Minibinder edits against a Pseudoxanthomonas dokdonensis LprI-like protein

The target was the lysozyme inhibitor LprI-like N-terminal domain-containing protein from Pseudoxanthomonas dokdonensis.

Target sequence: MLPSTTVYSNDYNACLQAEDGTQDAIIQCQQAETKSQDARLNSAYKALIEKLPGEKQHQLRDTQRLWIKYRDAKCDFVPVYRGDQPDNSKAVADCLLQMTAERAQALELLLQVLP

Starting minibinder sequence: DPDDFIKRIKFALVVGQQLIEEGKLTGEEAKLAIAFEVTQILEPESRWAKLLEDPEDKELFEEAQKIVREVLQ

Computed backbone of the complex, before any changes:
Amino acid sequence: MLPSTTVYSNDYNACLQAEDGTQDAIIQCQQAETKSQDARLNSAYKALIEKLPGEKQHQLRDTQRLWIKYRDAKCDFVPVYRGDQPDNSKAVADCLLQMTAERAQALELLLQVLP
Amino acid sequence: DPDDFIKRIKFALVVGQQLIEEGKLTGEEAKLAIAFEVTQILEPESRWAKLLEDPEDKELFEEAQKIVREVLQ
């Protein structure tokens, strides 16, 4: 059974506790954490590239480029899907954060199960 | 939480089909991207897929699972 919980950094939790509750403040916390999760993702990606044979390296590079394209398109679609909502900017930032963190976790799990 | 997991899969499928219709992704691109988004359903016989009612959603989900298995092999 695979783990299902996304792990965010302690800095993210501290940012949310310190912010003044405005959407802009929450979005800044989300964007900072997305940058942190992107670094986590890139570390896992580099470790996978070093471990995989050449054919699988090409497949991982191609799928990672596609995943970025999909993430951006999907998160841009959030306001279209939700309609006119006052918190759409926060929903887009949350989409980007969640997808980036989940991808980082997925690559880390793949690294753990490779021989 | 099964309800949250099913909602996430259905949203990903809805988005993927819409992006294909809008010409932003090909069908192959959508299948691959969705497969890697929902990696925790890599099990060959995920029971949650049985809750998908639309034949096109079922087909897209099954092809995504096949692609993920091929990449992981």

Every structure and outcome here was computed by a prediction model, and none was confirmed by experiment.

Mutant 1. The edits were L to F at position 19, in binder helix 1, and E to L at position 29, in helix 2. The template (the best design so far, here the starting sequence) had no reliable placement on the target, so neither old residue had known contacts. The predicted verdict was an impaired binder. The mutant also lacked a dependable pose, leaving no contacts to explain the decline.

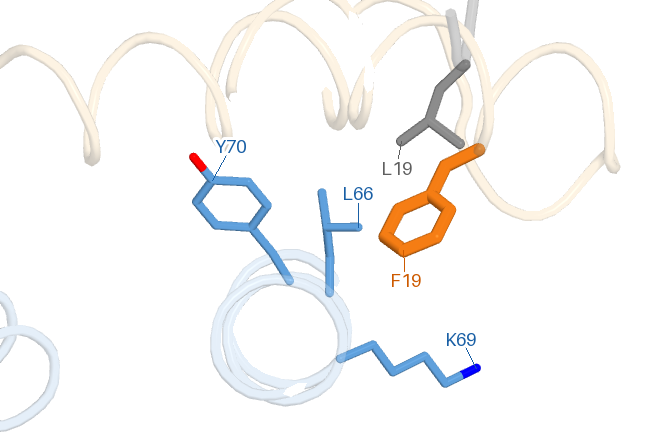
L to F at position 19 near target L66, K69 and Y70, with the old binder laid onto the new pose, the old side chain gray, the new one orange and target residues blue. Only one of the repeated predictions is pictured each time, with dashes for its possible hydrogen bonds; the discussion ignores those that don't recur across predictions.

Mutant 2. The edit was Q to S at position 40, shortening a polar side chain in helix 2 whose partners were still undefined. The mutant's predicted affinity for the target decreased. Its placement stayed uncertain, so no structural cause could be assigned.

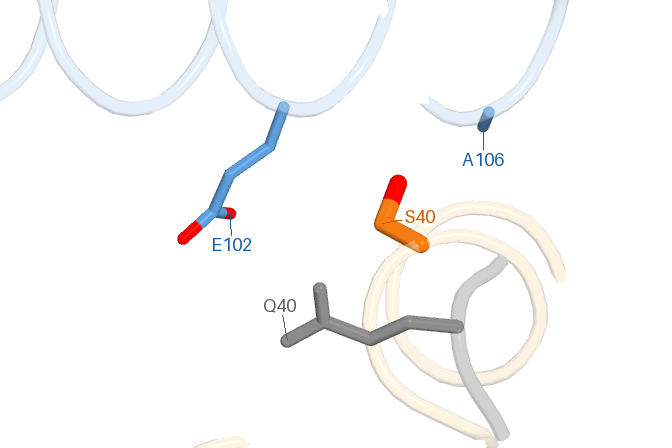
Q to S at position 40 near target E102 and A106, with the old binder laid onto the new pose.

Mutant 3. The edits were E to F at position 22, in helix 1, and V to F at position 71, in helix 4. Neither old residue had established contacts. Grafting both onto the template loosened its modelled grip on the target. The added aromatic rings yielded no trustworthy pose, and the template was kept.

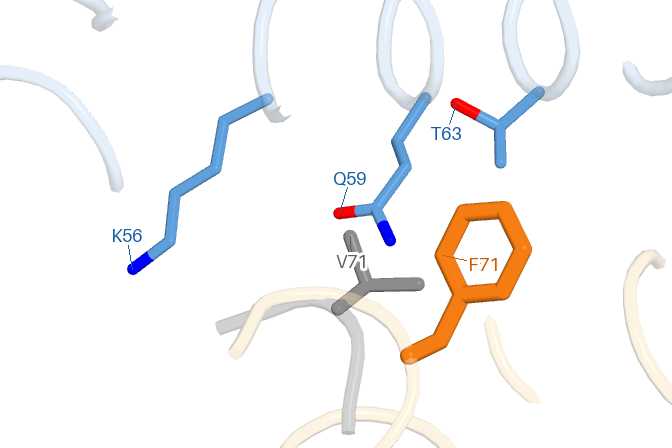
V to F at position 71, with target K56, Q59 and T63.

Mutant 4. The edit was A to M at position 33, in helix 2, where the alanine had no assignable partner. Binding to the target rose, per the model, and this mutant became the template. The binder now took a defined pose, with its M33 against target L66, W67 and Y70. A long, flexible, nonpolar side chain probably reached a hydrophobic patch that alanine could not fill, anchoring the helix.

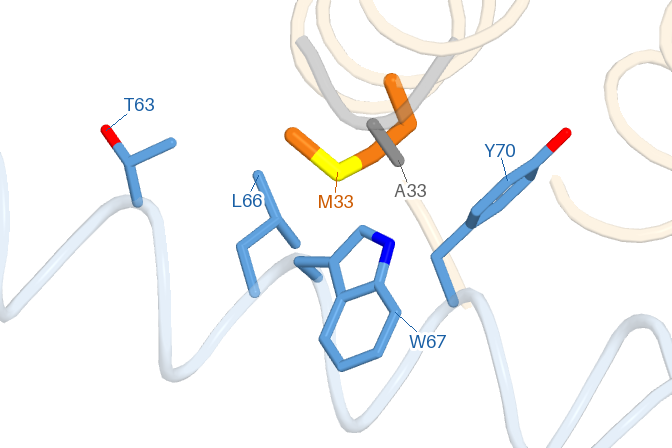
A to M at position 33, with target T63, L66, W67 and Y70.

Mutant 5. The edit was E to K at position 43, in helix 2, where the glutamate made no consistent contact with the target. Per the model, it probably enhanced recognition, and it was carried forward. The new lysine only grazed target L109, while binder E37 began to pack on target Y70. The charge reversal may have helped the helix settle, but these contacts explained little of the gain.

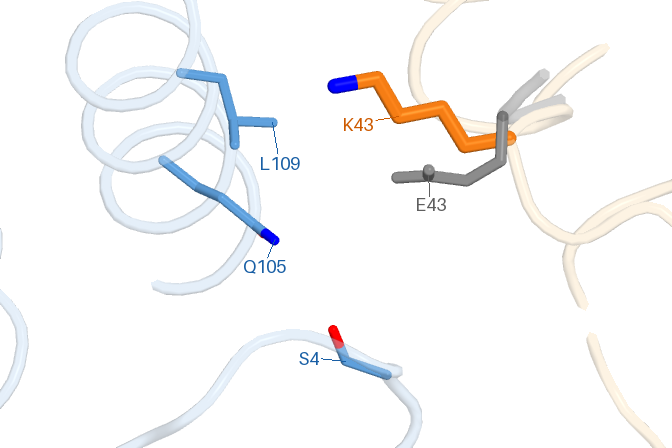
E to K at position 43, with target S4, Q105 and L109.

Mutant 6. The edits were K to E at position 7 and F to I at position 11, both in helix 1. The lysine had no regular partner, while the phenylalanine lay against target K74, F77, V78 and Y81. The pair helped predicted binding and joined the template. Binder I11 kept K74, V78 and Y81, and binder E7 and K10 came to rest on Y81 as binder V14 left it. Binder V15 reached target A73, and binder R8 drew near the like-charged target K74. A less bulky residue 11 may have let the helix seat better, though the edits were not tested separately.

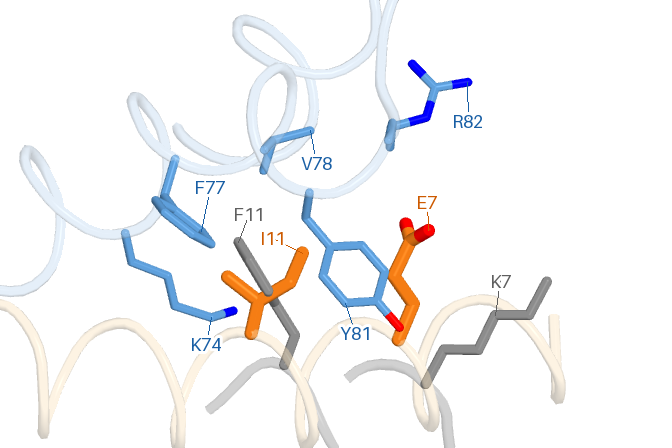
F to I at position 11 and K to E at position 7, with target K74, F77, V78, Y81 and R82.

Mutant 7. The edits were A to V at position 12, in helix 1, and E to K at position 37, in helix 2. The alanine brushed target Y70 and K74. The glutamate hydrogen-bonded to Y70, formed a salt bridge with K74 and packed on both and on target M99. The computed verdict was a severely impaired binder. No reliable pose remained. Putting a positive charge where K74 had found a negative partner was a plausible cause, but crowding by the valine could also have contributed.

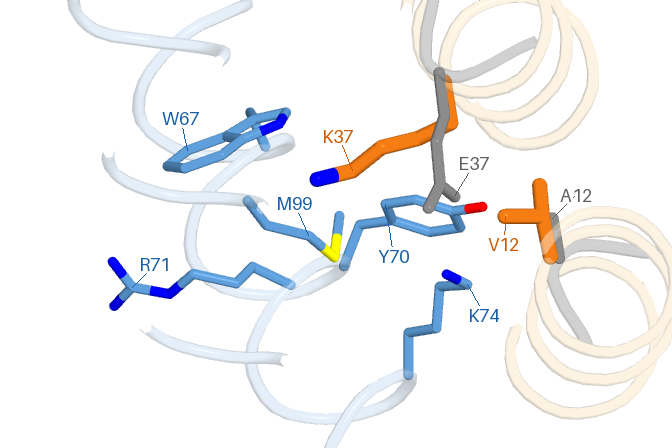
E to K at position 37 and A to V at position 12, laid onto the template's pose, with target W67, Y70, R71, K74 and M99.

Mutant 8. The edit was A to D at position 12, the site in light contact with target Y70 and K74. Predicted affinity decreased sharply. The aspartate did gain a hydrogen bond to Y70 and a salt bridge with K74, but the pose shifted. Binder E37 lost its own hydrogen bond to Y70, binder K10 left target Y81, and binder V15 left target A73. The site probably had room only for a small residue, so the new bonds came at the expense of the wider fit.

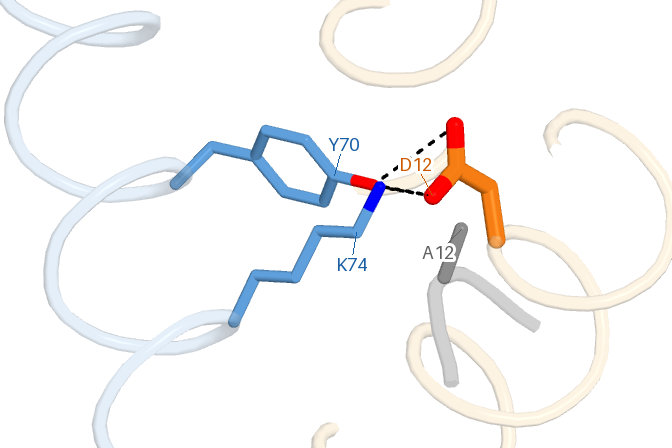
A to D at position 12, with target Y70 and K74.

Mutant 9. The edit was R to D at position 8, in helix 1. The arginine formed a salt bridge with target E102 while sitting close to the positive target K74. Grafting in the aspartate greatly loosened the template's modelled grip. The model could no longer place the binder with confidence. Pairing with E102 apparently mattered more than any repulsion from K74, and an acid could not supply it.

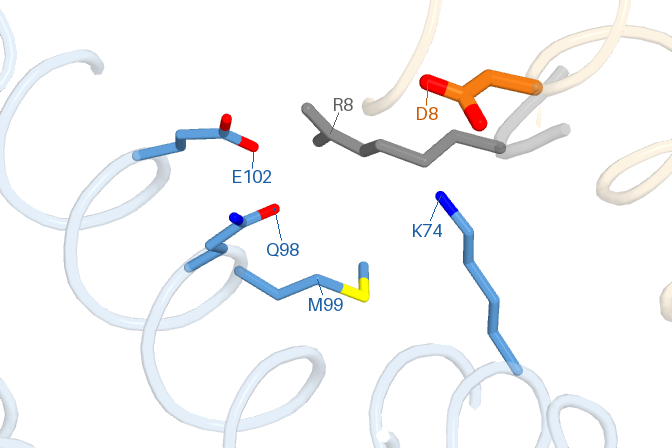
R to D at position 8, with target K74, Q98, M99 and E102.

Mutant 10. The edit was F to M at position 36, in helix 2, where the ring made only glancing contact with target R103. Binding rose in the model, and the mutant became the template. The methionine packed on target T63. Its flexible chain probably followed this surface better than a rigid ring did.

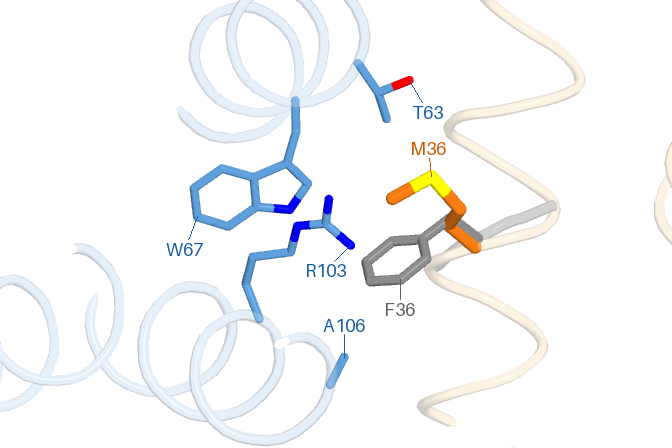
F to M at position 36, with target T63, W67, R103 and A106.

Mutant 11. The edits were E to V at position 7 and E to L at position 29. These glutamates rested on target Y81 and L66, respectively. Per the model, the pair probably impaired recognition severely. A dependable pose was lost, although both replacements might have seemed suited to such greasy partners. The position 29 edit had also been part of mutant 1, but it was never tried alone and could not be singled out.

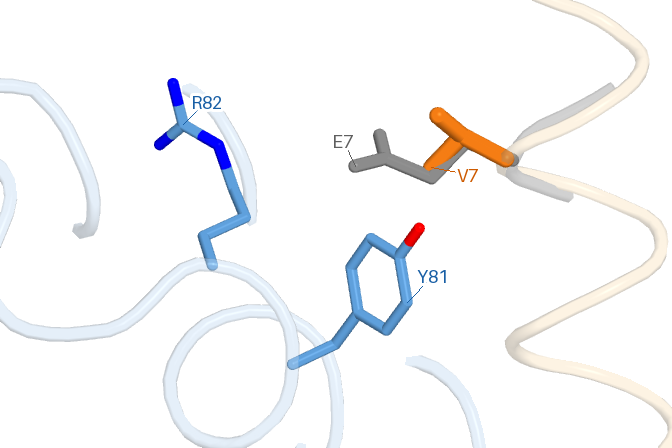
E to V at position 7, with target Y81 and R82.

Mutant 12. The edits were E to W at position 7 and M to W at position 36, replacing residues that packed on target Y81 and T63, respectively. The change hurt predicted binding badly. Binder W7 packed on and hydrogen-bonded to Y81, and binder W36 lay against target W67 and R103 instead of T63. Binder Q40 lost contact with target E102. The large rings may have propped the helices out of position, with the share of each unknown.

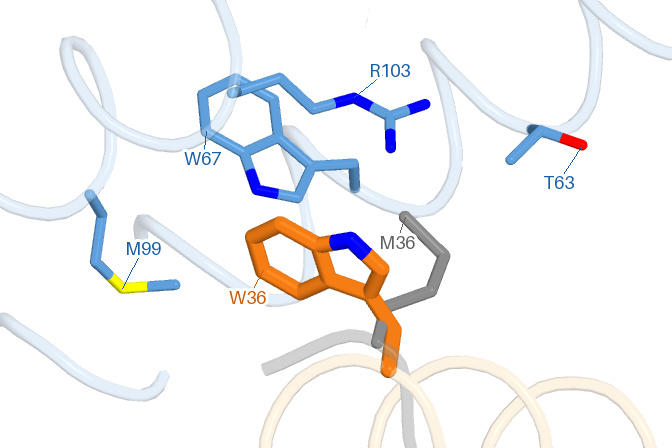
M to W at position 36, with target T63, W67, M99 and R103.

Mutant 13. The edits were V to I at position 14, in helix 1, and E to D at position 37. The valine touched target F77, and the glutamate packed on target Y70 and K74, with a hydrogen bond to the former and a salt bridge to the latter. The predicted verdict was an improved binder, and both edits were kept. Binder I14 extended to target Y81 as well as F77. Binder D37 preserved the glutamate's interactions despite lying near the like-charged target E102. Fuller packing, a shorter and less mobile acid, or both could have been responsible.

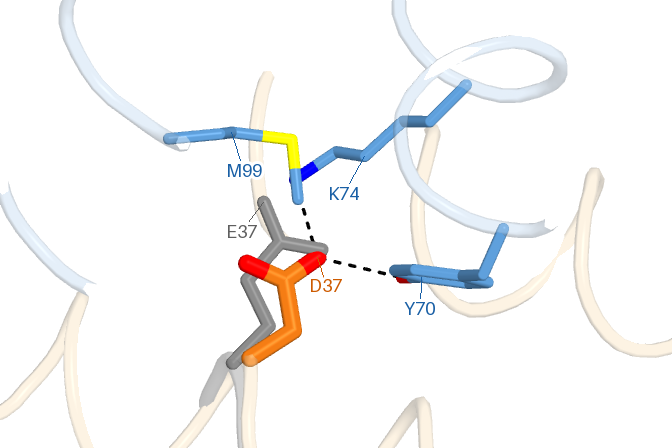
E to D at position 37, with target Y70, K74 and M99.

Mutant 14. The edit was D to S at position 37, removing the carboxylate that bonded to target Y70 and K74. The mutant's computed affinity decreased steeply. Serine only skimmed target Y70, K74, M99 and E102. Binder A12 gained a backbone hydrogen bond with Y70, but binder R8 lost one with K74, binder L19 left Y70, and binder M36 left target T63. Since both acids had served here, the negative charge appeared to hold the surrounding interface together.

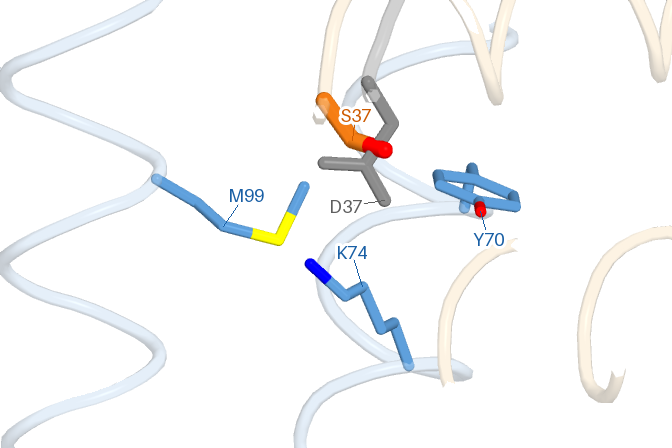
D to S at position 37, with target Y70, K74 and M99.

Mutant 15. The edit was R to V at position 8. In this template the arginine had a backbone hydrogen bond with target K74 as well as its salt bridge to target E102. Grafting in valine markedly loosened the predicted grip. It made only faint contact with K74, and binder I11, I14 and Q40 lost target V78, Y81 and E102, respectively. A short nonpolar residue could not bridge to E102, which probably unsettled both helices.

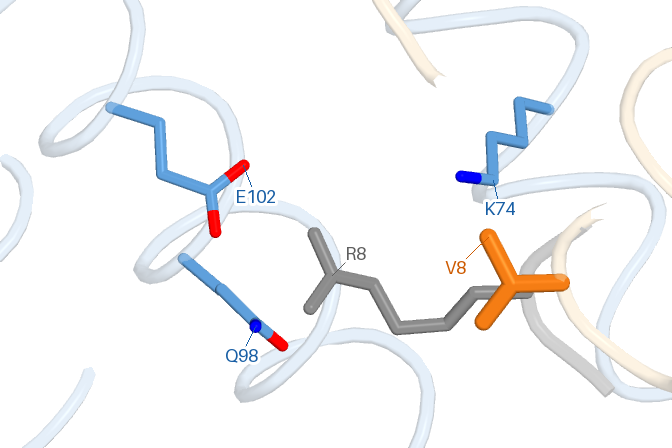
R to V at position 8, with target K74, Q98 and E102.

Mutant 16. The edit was K to Y at position 24, in the loop after helix 1, where the lysine just reached target K69. Binding dropped a long way, per the model. The tyrosine packed on K69, while binder R8 lost its backbone hydrogen bond with target K74. That distant loss hinted at a change in how helix 1 sat, but the contacts did not account for so large a drop.

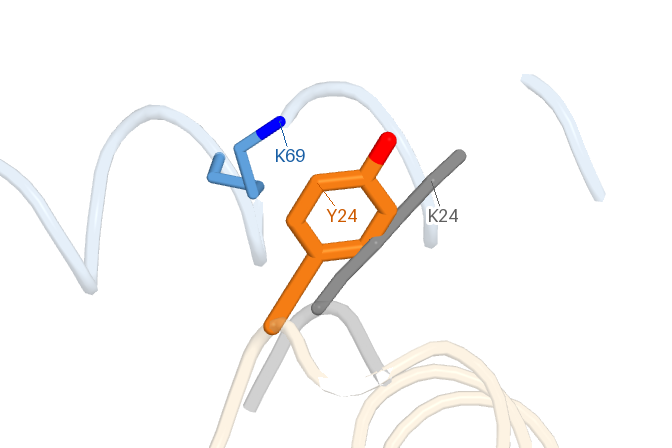
K to Y at position 24, with target K69.

Mutant 17. The edit was I to M at position 11, which in this template packed on target K74, F77, V78 and Y81. Per the model, it probably left recognition intact, and the template was retained. Methionine covered the same residues, and binder E7 gained a hydrogen bond to Y81. The site seemed to accept either a branched or a straight nonpolar chain of this size.

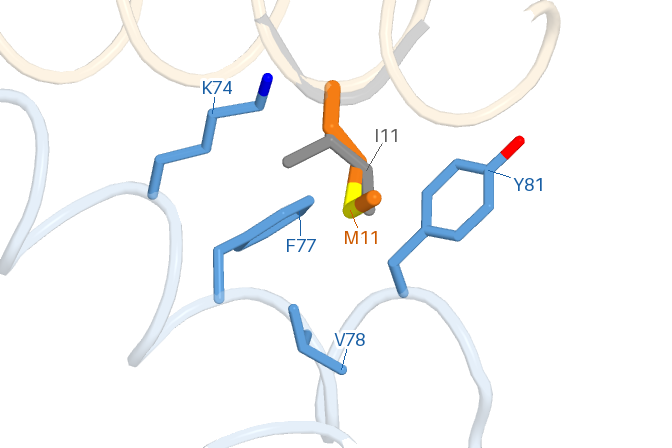
I to M at position 11, with target K74, F77, V78 and Y81.

Mutant 18. The edit was R to N at position 8, replacing the residue that bonded to target K74 and E102. The change hurt predicted binding, though less than aspartate or valine had. Asparagine hydrogen-bonded to K74, but the salt bridge was gone and binder Q40 left E102. A neutral polar residue apparently did only part of the arginine's job.

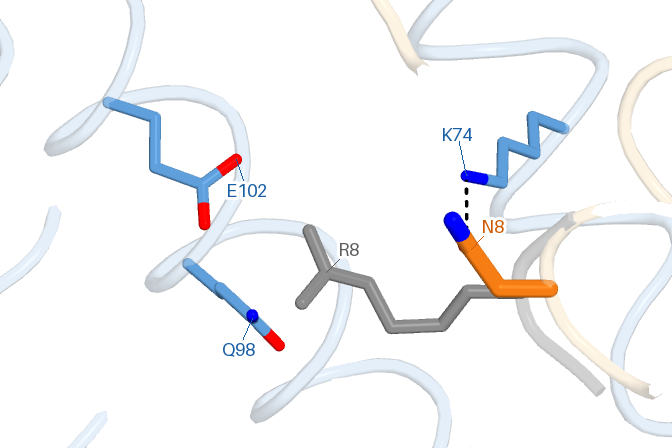
R to N at position 8, with target K74, Q98 and E102.

Mutant 19. The edit was E to D at position 7, where the glutamate lay against target Y81 and R82. The predicted verdict was an equivalent binder, so the template stood. Aspartate packed on and hydrogen-bonded to Y81 but no longer reached R82. Binder I11 also lost target V78, and binder Q40 lost target E102. The new bond may have offset these losses.

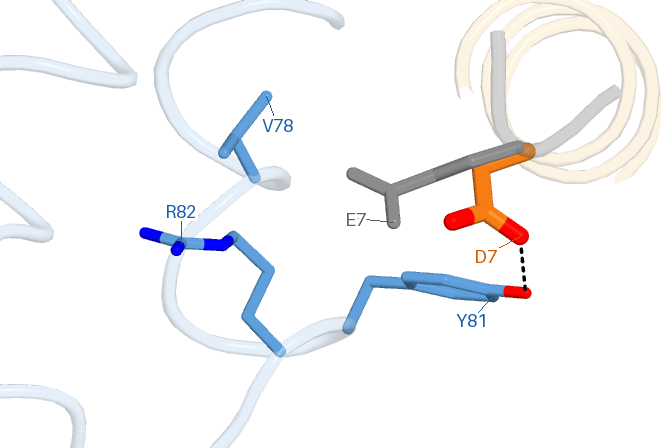
E to D at position 7, with target V78, Y81 and R82.

The best design was mutant 13, which carried E7, I11, I14, M33, M36, D37 and K43 in place of the starting residues. It had a confidently modelled interface and was predicted to bind far better than the start.

Final sequence: DPDDFIERIKIALIVGQQLIEEGKLTGEEAKLMIAMDVTQILKPESRWAKLLEDPEDKELFEEAQKIVREVLQ

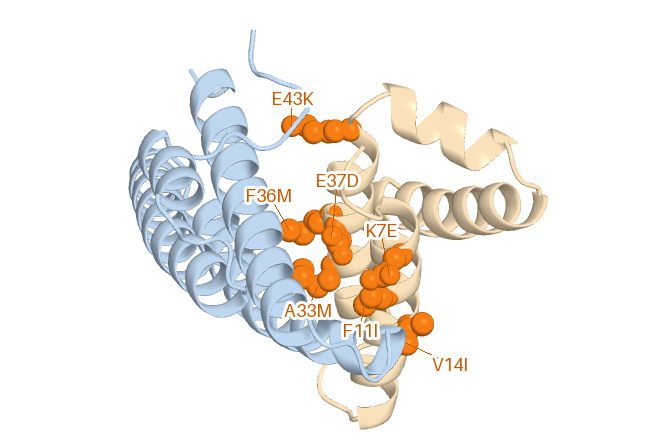
The final complex, with the target pale blue, the binder pale orange and the side chains that differ from the start as orange spheres.

Overall, the predictions favored a binder that laid helices 1 and 2 on the target's helical face, with nonpolar packing around a charged center. That center wanted an acid at binder position 37, to engage target Y70 and K74, and arginine at position 8, to pair with target E102. On helix 2, methionine suited position 33, against target L66, W67 and Y70, and position 36, against target T63 and R103. On helix 1, binder I11, I14, V15 and L19 covered the stretch from target Y70 to Y81. Position 11 took isoleucine or methionine, and position 7 took either acid beside target Y81. Lysine was preferred to glutamate at position 43, for unclear reasons.

The predictions argued against removing or reversing the charges at binder positions 8 and 37, enlarging the alanine at 12, or putting tyrosine at 24. Hydrophobic replacements at 7 and 29 and tryptophan at 36 also fared poorly, though only in paired edits. A new hydrogen bond or salt bridge was not worth having when it displaced the contacts already in place.